Variants of a minibinder against the ROK1 helicase

The target was the helicase ATP-binding domain of the ATP-dependent RNA helicase ROK1 from Kluyveromyces lactis.

Target sequence: IPILLHERDMIACAPTGSGKTLAFLIPLLQQIINDKTTVGLKGLIISPTKELANQIFIECSKLANKIYLDKKRPLQVALLSKSLSSKLKNKVISEDKYDIIISTPLRLITVVQEEALNLGKVKHLIFDEADKLFDKTFVEQTDDILSSCTDPHLRKTMFSATIPSNVEEIAQTIMNDPIRV

Starting binder sequence: DSEAYRDFGFTREEYERELAEWRRVRRERRRALRRAGTPAAQRRLAETDRIMSILDPDYDPNA

The two are predicted to dock like this:
């Protein structure tokens, strides 16, 4: 846990279901708590499957009910569902409502492309199963998400079951001296 | 046919439509970055090209 609090980029080799969800949620939540006044989307977690994204959302929601921000506002977490995507696109829900969004790649990209969600305030970008997110199928989508997070102090974290040479090379390309766990 | 559409809650038709539209917009964005020619635009294009080249030896940045 102390390593995750250093505000450095991180790459971790961890199997799916290894309890890694708390390992990235706690540091993310702590950093959001440390900046209680910023309104809007600060944490973004990308997972290649709806099932994994939902599991992360459940765990994050359990913790979010215990966390309050400026003026006693509870921390707001969402899974980017088809329904929520429509509500954002139609302006039924403000793009500033959520502090953390968990999503699969294409679902997120379409909302960002329609300017229904701005990623400019995202401070933490987490790639879960990075070996899958940076494969030939998803790399263009993942690159789009990364380039839409324009904050100069963006912290990037990768969790991957394997770290083959292509995943390592990508980490060297997009990360600044990452902590390796 | 990609299995990805089943993992994201899309119907197959929805997935293909959204993917095609996203690729069109991405292509236009890349053209805009090339036209702008600023140092920031050049860094953005170069980072994308490095990432894509790692995964696809046939990658053509001008396609």
């Amino acid at each position: 846990i102390p390593i995750l609090l250093h505000e450095r980029d991180m790459i971790a080799c961890a199997p799916t279901g290894s309890g890694k969800t708390l390992a990235f949620l706690i540091p993310l939540l702590q950093q959001i708590i440390n900046d209680k006044t910023t309104v809007g989307l600060k944490g973004l977690i990308i997972s290649p499957t709806k099932e994994l994204a939902n599991q992360i959302f459940i765990e994050c929601s359990k913790l979010a009910n215990k966390i309050y921000l400026d003026k006693k506002r509870p921390l707001q977490v969402a899974l980017l569902s088809k329904s929520l995507s429509s509500k954002l696109k139609n302006k039924v829900i403000s793009e500033d409502k959520y502090d953390i969004i968990i999503s699969t790649p294409l679902r997120l990209i379409t909302v960002v492309q329609e300017e229904a969600l701005n990623l400019g305030k995202v401070k933490h970008l987490i790639f879960d199963e990075a070996d899958k997110l940076f494969d030939k199928t998803f790399v263009e989508q993942t690159d789009d998400i990364l380039s839409s997070c324009t904050d100069p102090h963006l912290r990037k974290t990768m969790f991957s079951a394997t770290i083959p040479s292509n995943v390592e090379e990508i980490a060297q390309t997009i990360m600044n001296d990452p902590i390796r766990v | 046919d990609s299995e990805a559409y089943r993992d994201f809650g899309f119907t197959r038709e929805e997935y293909e439509r959204e993917l095609a539209e996203w690729r069109r917009v991405r292509r236009e964005r890349r053209r805009a970055l090339r036209r702008a020619g600023t140092p920031a635009a050049q860094r953005r294009l170069a980072e994308t090209d490095r990432i894509m080249s790692i995964l696809d030896p046939d990658y053509d940045p001008n396609a």

All structures and effects on binding described here were computed, so they are plausible estimates and not measurements.

The first design, W22->M in the binder's second helix, ranked far better than the start. The tryptophan had lain against target I109, Q113, E140, Q141 and D144, with a hydrogen bond to D144. Methionine kept only I109, E140 and Q141, while binder L19 shifted from target L106 to Q141 and binder R23 settled against target E140. A slimmer, flexible side chain may have let the helix seat more comfortably, outweighing the lost hydrogen bond. M22 was carried forward.

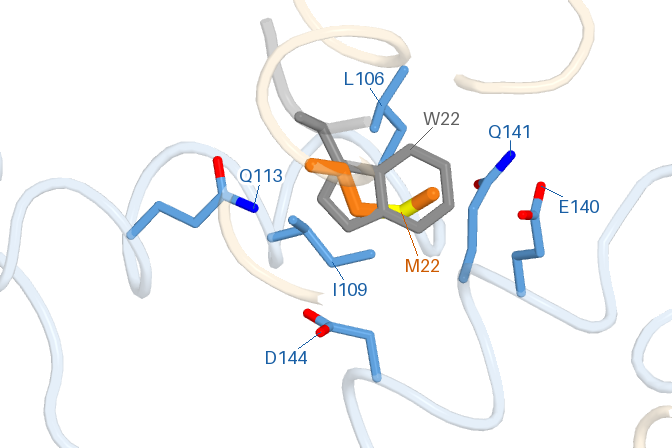
W22->M among target L106, I109, Q113, E140, Q141 and D144, with the old side chain in gray, the new one in orange and target residues in blue. Here and below, any dashes link polar atoms that lie close in one sampled model; the description keeps to bonds found in a majority of the models.

T48->N, in the third helix, underperformed the best design so far in silico and was dropped. Both side chains hydrogen-bonded to target D143, but only threonine also nestled against it. The close fit of the branched threonine probably contributed something that the hydrogen bond alone could not supply.

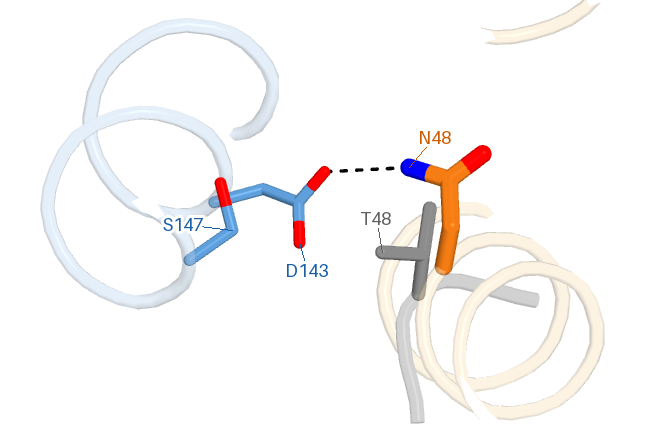
T48->N beside target D143 and S147.

F10->Q, in the loop after the first helix, left the ranking about where it was. The phenylalanine had rested on target L106 and R107, whereas glutamine found no lasting partner. New contacts elsewhere, including a salt bridge from binder D7 to target R107, may have offset the loss. F10 was retained.

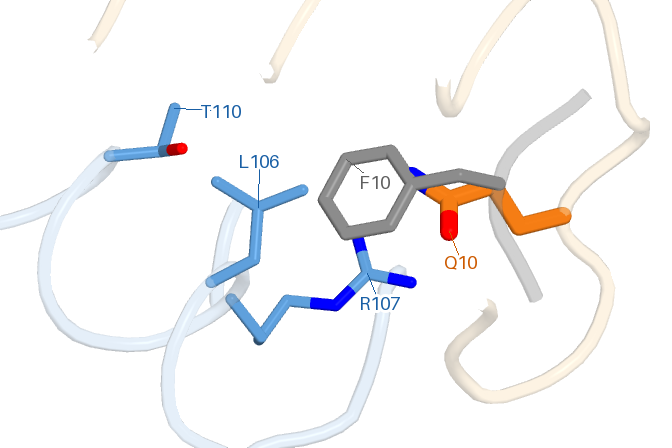
F10->Q near target L106, R107 and T110.

I54->V in the third helix was computed to be about neutral and was not kept. Valine reached the same target residues as isoleucine, N166, E169 and I170, suggesting that a slightly smaller branched side chain was enough to cover this partly polar patch.

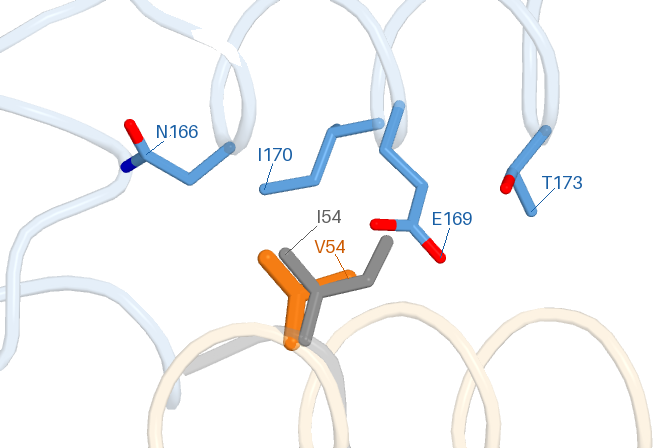
I54->V with target N166, E169, I170 and T173.

The design with E21->N, in the second helix, ranked level with the best design so far, and E21 stayed. Either residue only grazed target Q113, so removing the charge and shortening the side chain presumably had little to disturb.

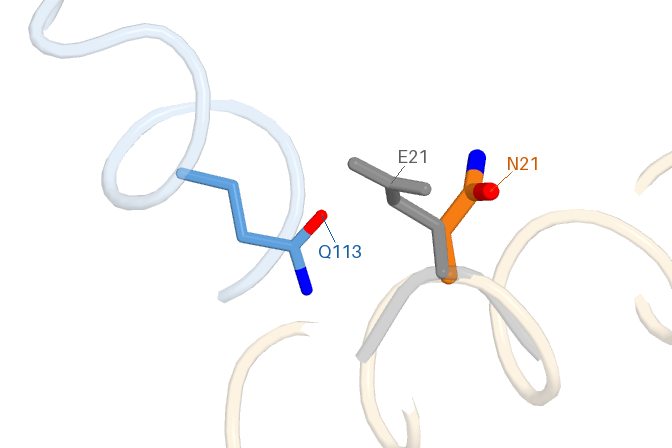
E21->N next to target Q113.

E18->L, a turn earlier in that helix, ranked worse and was discarded. Leucine touched target L106 and T110 just as glutamate had, and the binder even gained contacts elsewhere, so the contacts did not explain the result. A hydrophobic neighbor such as target L106 was no guarantee that leucine would be preferred.

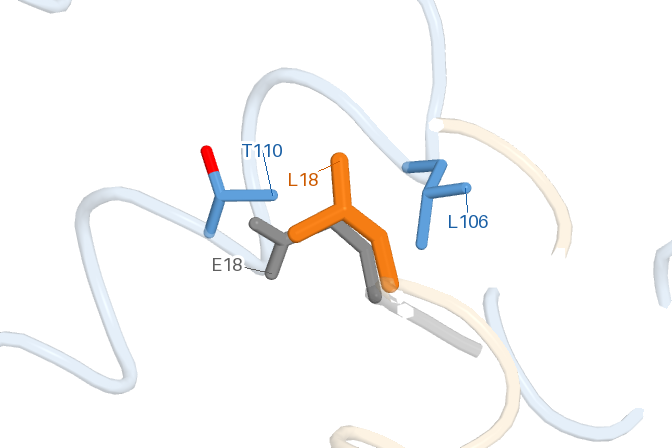
E18->L facing target L106 and T110.

D56->E, in the loop after the third helix, made no clear difference in silico and was set aside. Both acids only brushed target K136 in this comparison. The substitution preserved the negative charge, and its extra length brought no firmer contact with the lysine.

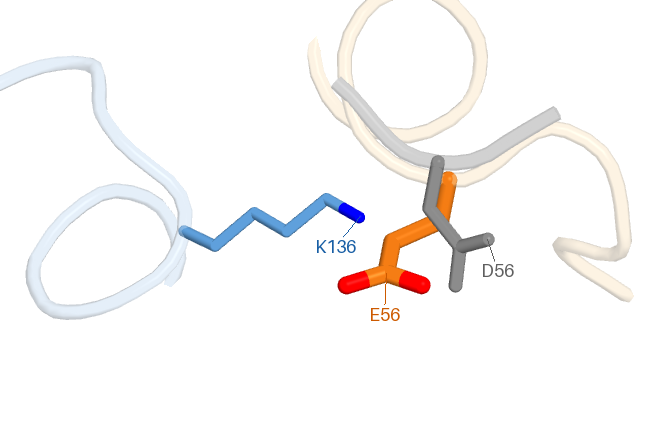
D56->E beside target K136.

R26->A in the second helix was computed to be strongly unfavorable. The arginine had hydrogen-bonded to the backbone of target E140, lain along E140 and D144, and formed a salt bridge with D143. Alanine kept just a glancing contact with D144. The large penalty likely reflected the removal of a long, positive side chain that matched this acidic stretch in both shape and charge. R26 was kept.

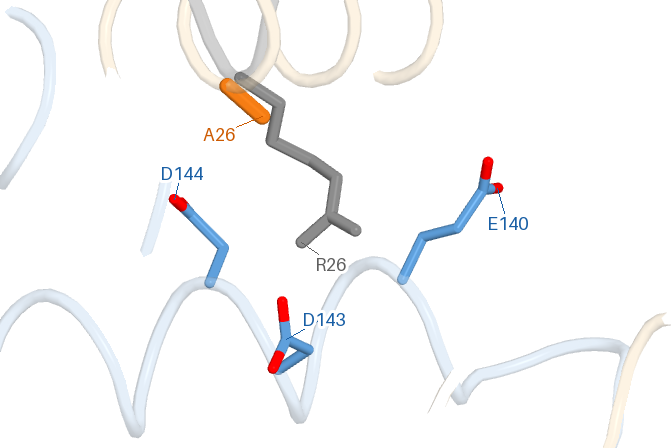
R26->A opposite target E140, D143 and D144.

L55->A in the third helix outperformed the best design so far in silico. Leucine had spanned target F134, D135, V139 and I170, of which alanine reached only V139. However, binder I51 now met target F134 and I170, and binder R26 regained a salt bridge to target D144 that had disappeared with W22->M. Trimming the leucine may have made room for I51 to occupy the hydrophobic patch. A55 was carried forward with M22.

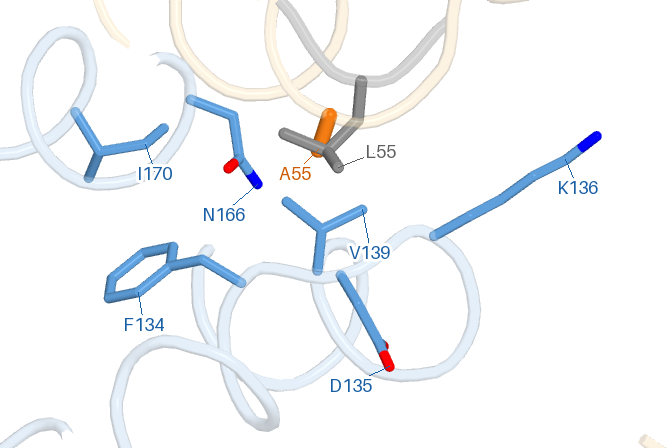
L55->A among target F134, D135, V139 and I170.

With F10->R in the first loop, the ranking was essentially unchanged. Arginine gave up the ring's contacts with target L106 and R107 and put a positive charge close to R107. Binder A4 gained contact with target F138, and binder D7 a hydrogen bond to target T104, perhaps in compensation. As with glutamine, the surrounding residues seemed able to adjust to losing the ring. F10 again stayed.

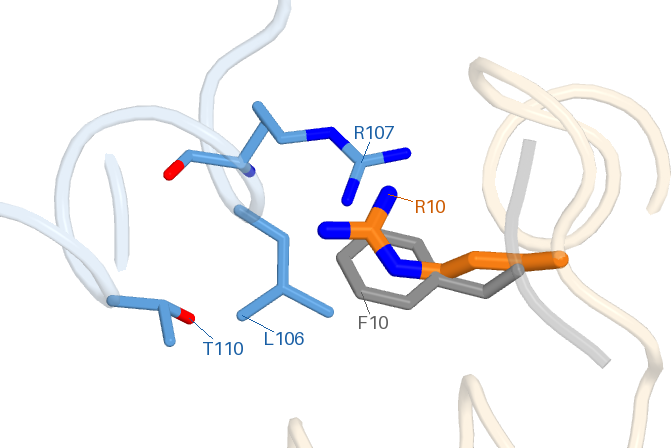
F10->R near target L106, R107 and T110.

I51->R in the third helix ranked worse and was not adopted. Isoleucine had sat against target F134, I170 and I174. Arginine formed a salt bridge with target D143 and touched L146, T173 and I174, but lost F134 and I170. The added charge pair apparently did not repay leaving those hydrophobic residues, which the short binder A55 did not reach.

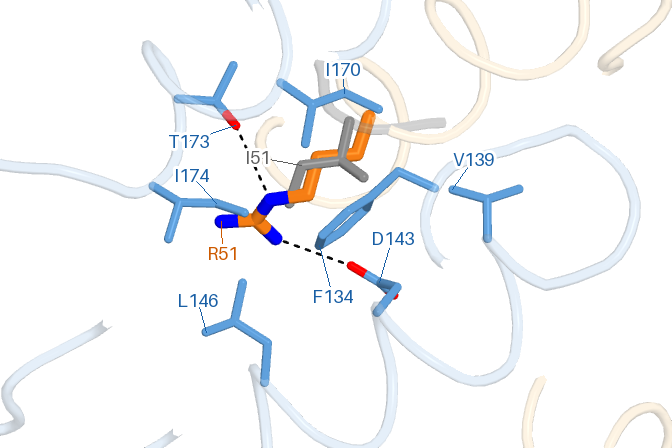
I51->R with target F134, D143, L146, I170, T173 and I174.

D56->E, tried again with A55 present, was once more computed to be neutral. This time the loop aspartate had a salt bridge with target K136, while glutamate only skimmed K136 and V139. That bridge therefore seemed to count for little, although D56 remained in the sequence.

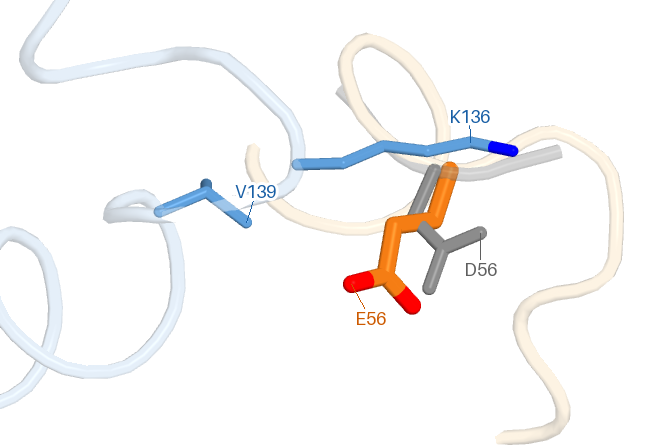
D56->E beside target K136 and V139.

F8->Q in the first helix was computed to be favorable. Phenylalanine had contacted target P48, T104, P105 and F138, with a hydrogen bond from its backbone to R107. Glutamine stayed against T104 and P105 and formed hydrogen bonds to the backbone of target L106 and to Q141. The site offered polar partners that a phenyl ring could not satisfy, which plausibly gave the amide its advantage. Q8 joined M22 and A55 in the best design so far.

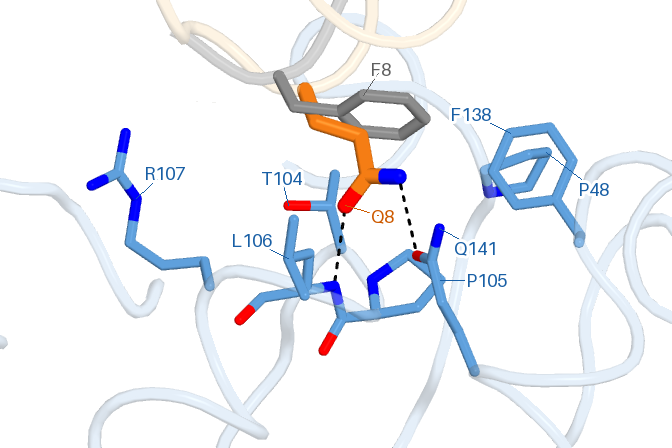
F8->Q among target P48, T104, P105, L106, R107, F138 and Q141.

R29->M in the second helix ranked about the same as that design and was not kept. The salt bridge to target D144 disappeared, and methionine made no persistent contact in its place. Binder R26 also paired with D144, which may have made this arginine dispensable.

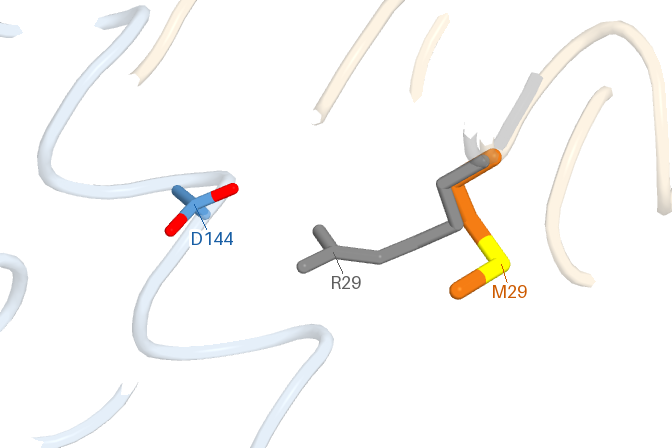
R29->M near target D144.

E47->Q in the third helix neither helped nor hurt appreciably in silico, so E47 remained. Both residues leaned on target I174, and nothing else shifted. This contact probably depended on the side chain's length more than on its charge.

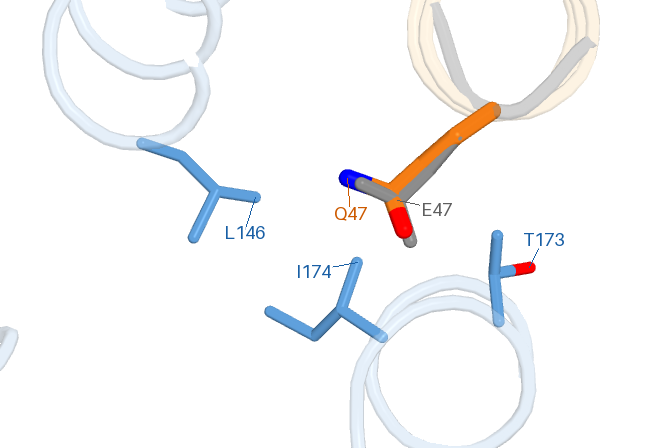
E47->Q with target L146, T173 and I174.

The M22->L design ranked on a par with the best design so far. From the second helix, leucine preserved the contacts with target I109, Q141 and D144, though not E140. Together with the earlier replacement of tryptophan, this suggested a preference for a medium-sized aliphatic residue, without a specific need for sulfur. M22 was retained.

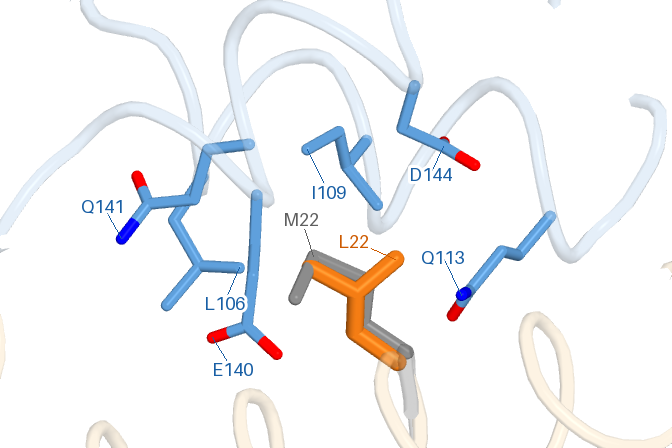
M22->L among target I109, E140, Q141 and D144.

D56->F, in the last loop, had little computed effect and was left out. Phenylalanine lay against target K136 and V139, while the salt bridges from binder D56 and D58 to K136 were lost. Nonpolar contact may have replaced the charge pairing, or, as the glutamate designs also suggested, this position may simply have mattered little.

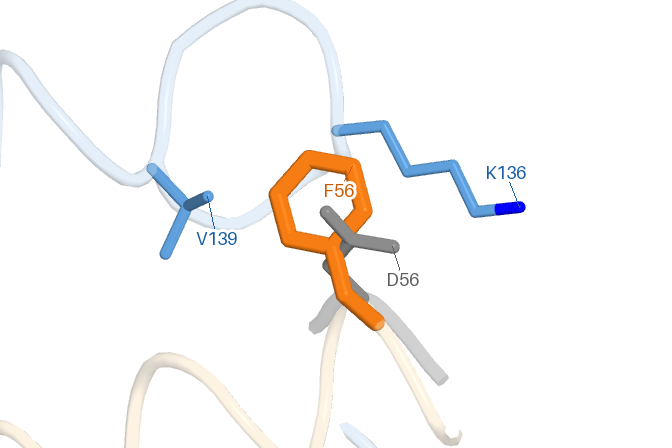
D56->F beside target K136 and V139.

I51->L in the third helix performed about equally in silico, and I51 stayed. Leucine held on to target F134, I170 and I174 and also reached D143 and T173, while binder R26 lost its bridge to target D144. Unlike arginine, leucine kept the hydrophobic patch covered, which probably explained why it was tolerated.

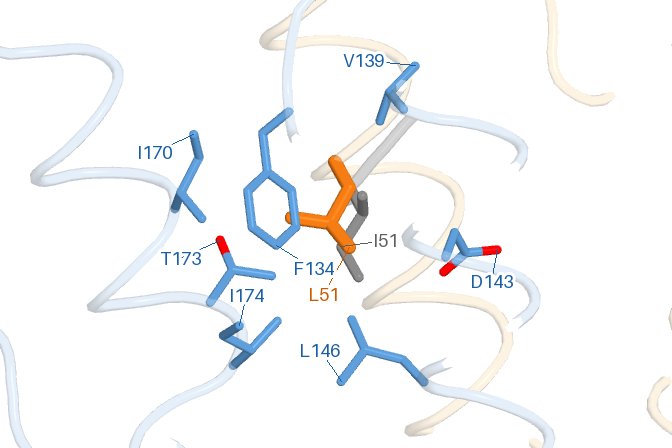
I51->L with target F134, D143, I170, T173 and I174.

The best design overall was F8->Q/W22->M/L55->A. It ranked far better than the start, and its interface was predicted with confidence.

Final binder sequence: DSEAYRDQGFTREEYERELAEMRRVRRERRRALRRAGTPAAQRRLAETDRIMSIADPDYDPNA

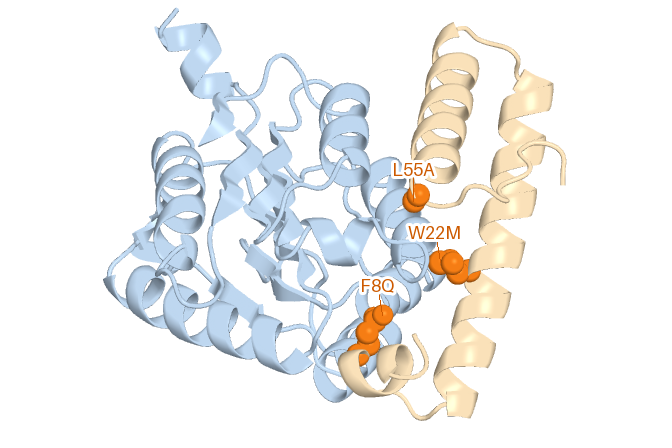
The final complex, with the target in pale blue, the binder in pale orange and the side chains of F8->Q/W22->M/L55->A as orange spheres.

The predictions favored a binder that met the target's acidic E140, D143 and D144 with an arginine at position 26, supported by a threonine at 48 that both fitted against and hydrogen-bonded to D143. They favored methionine or leucine at binder position 22, against target I109 and Q141, and glutamine at position 8, hydrogen-bonding to target Q141 and the L106 backbone. For the target's hydrophobic F134, I170 and I174, they preferred isoleucine or leucine at binder position 51, with a small alanine nearby at 55.

Binder positions 10, 21, 29, 47, 54 and 56 tolerated the substitutions tried, each made singly. The choices to avoid for predicted binding were the bulkier F8, W22 and L55, alanine at 26, arginine at 51, asparagine at 48, and leucine in place of the glutamate at 18.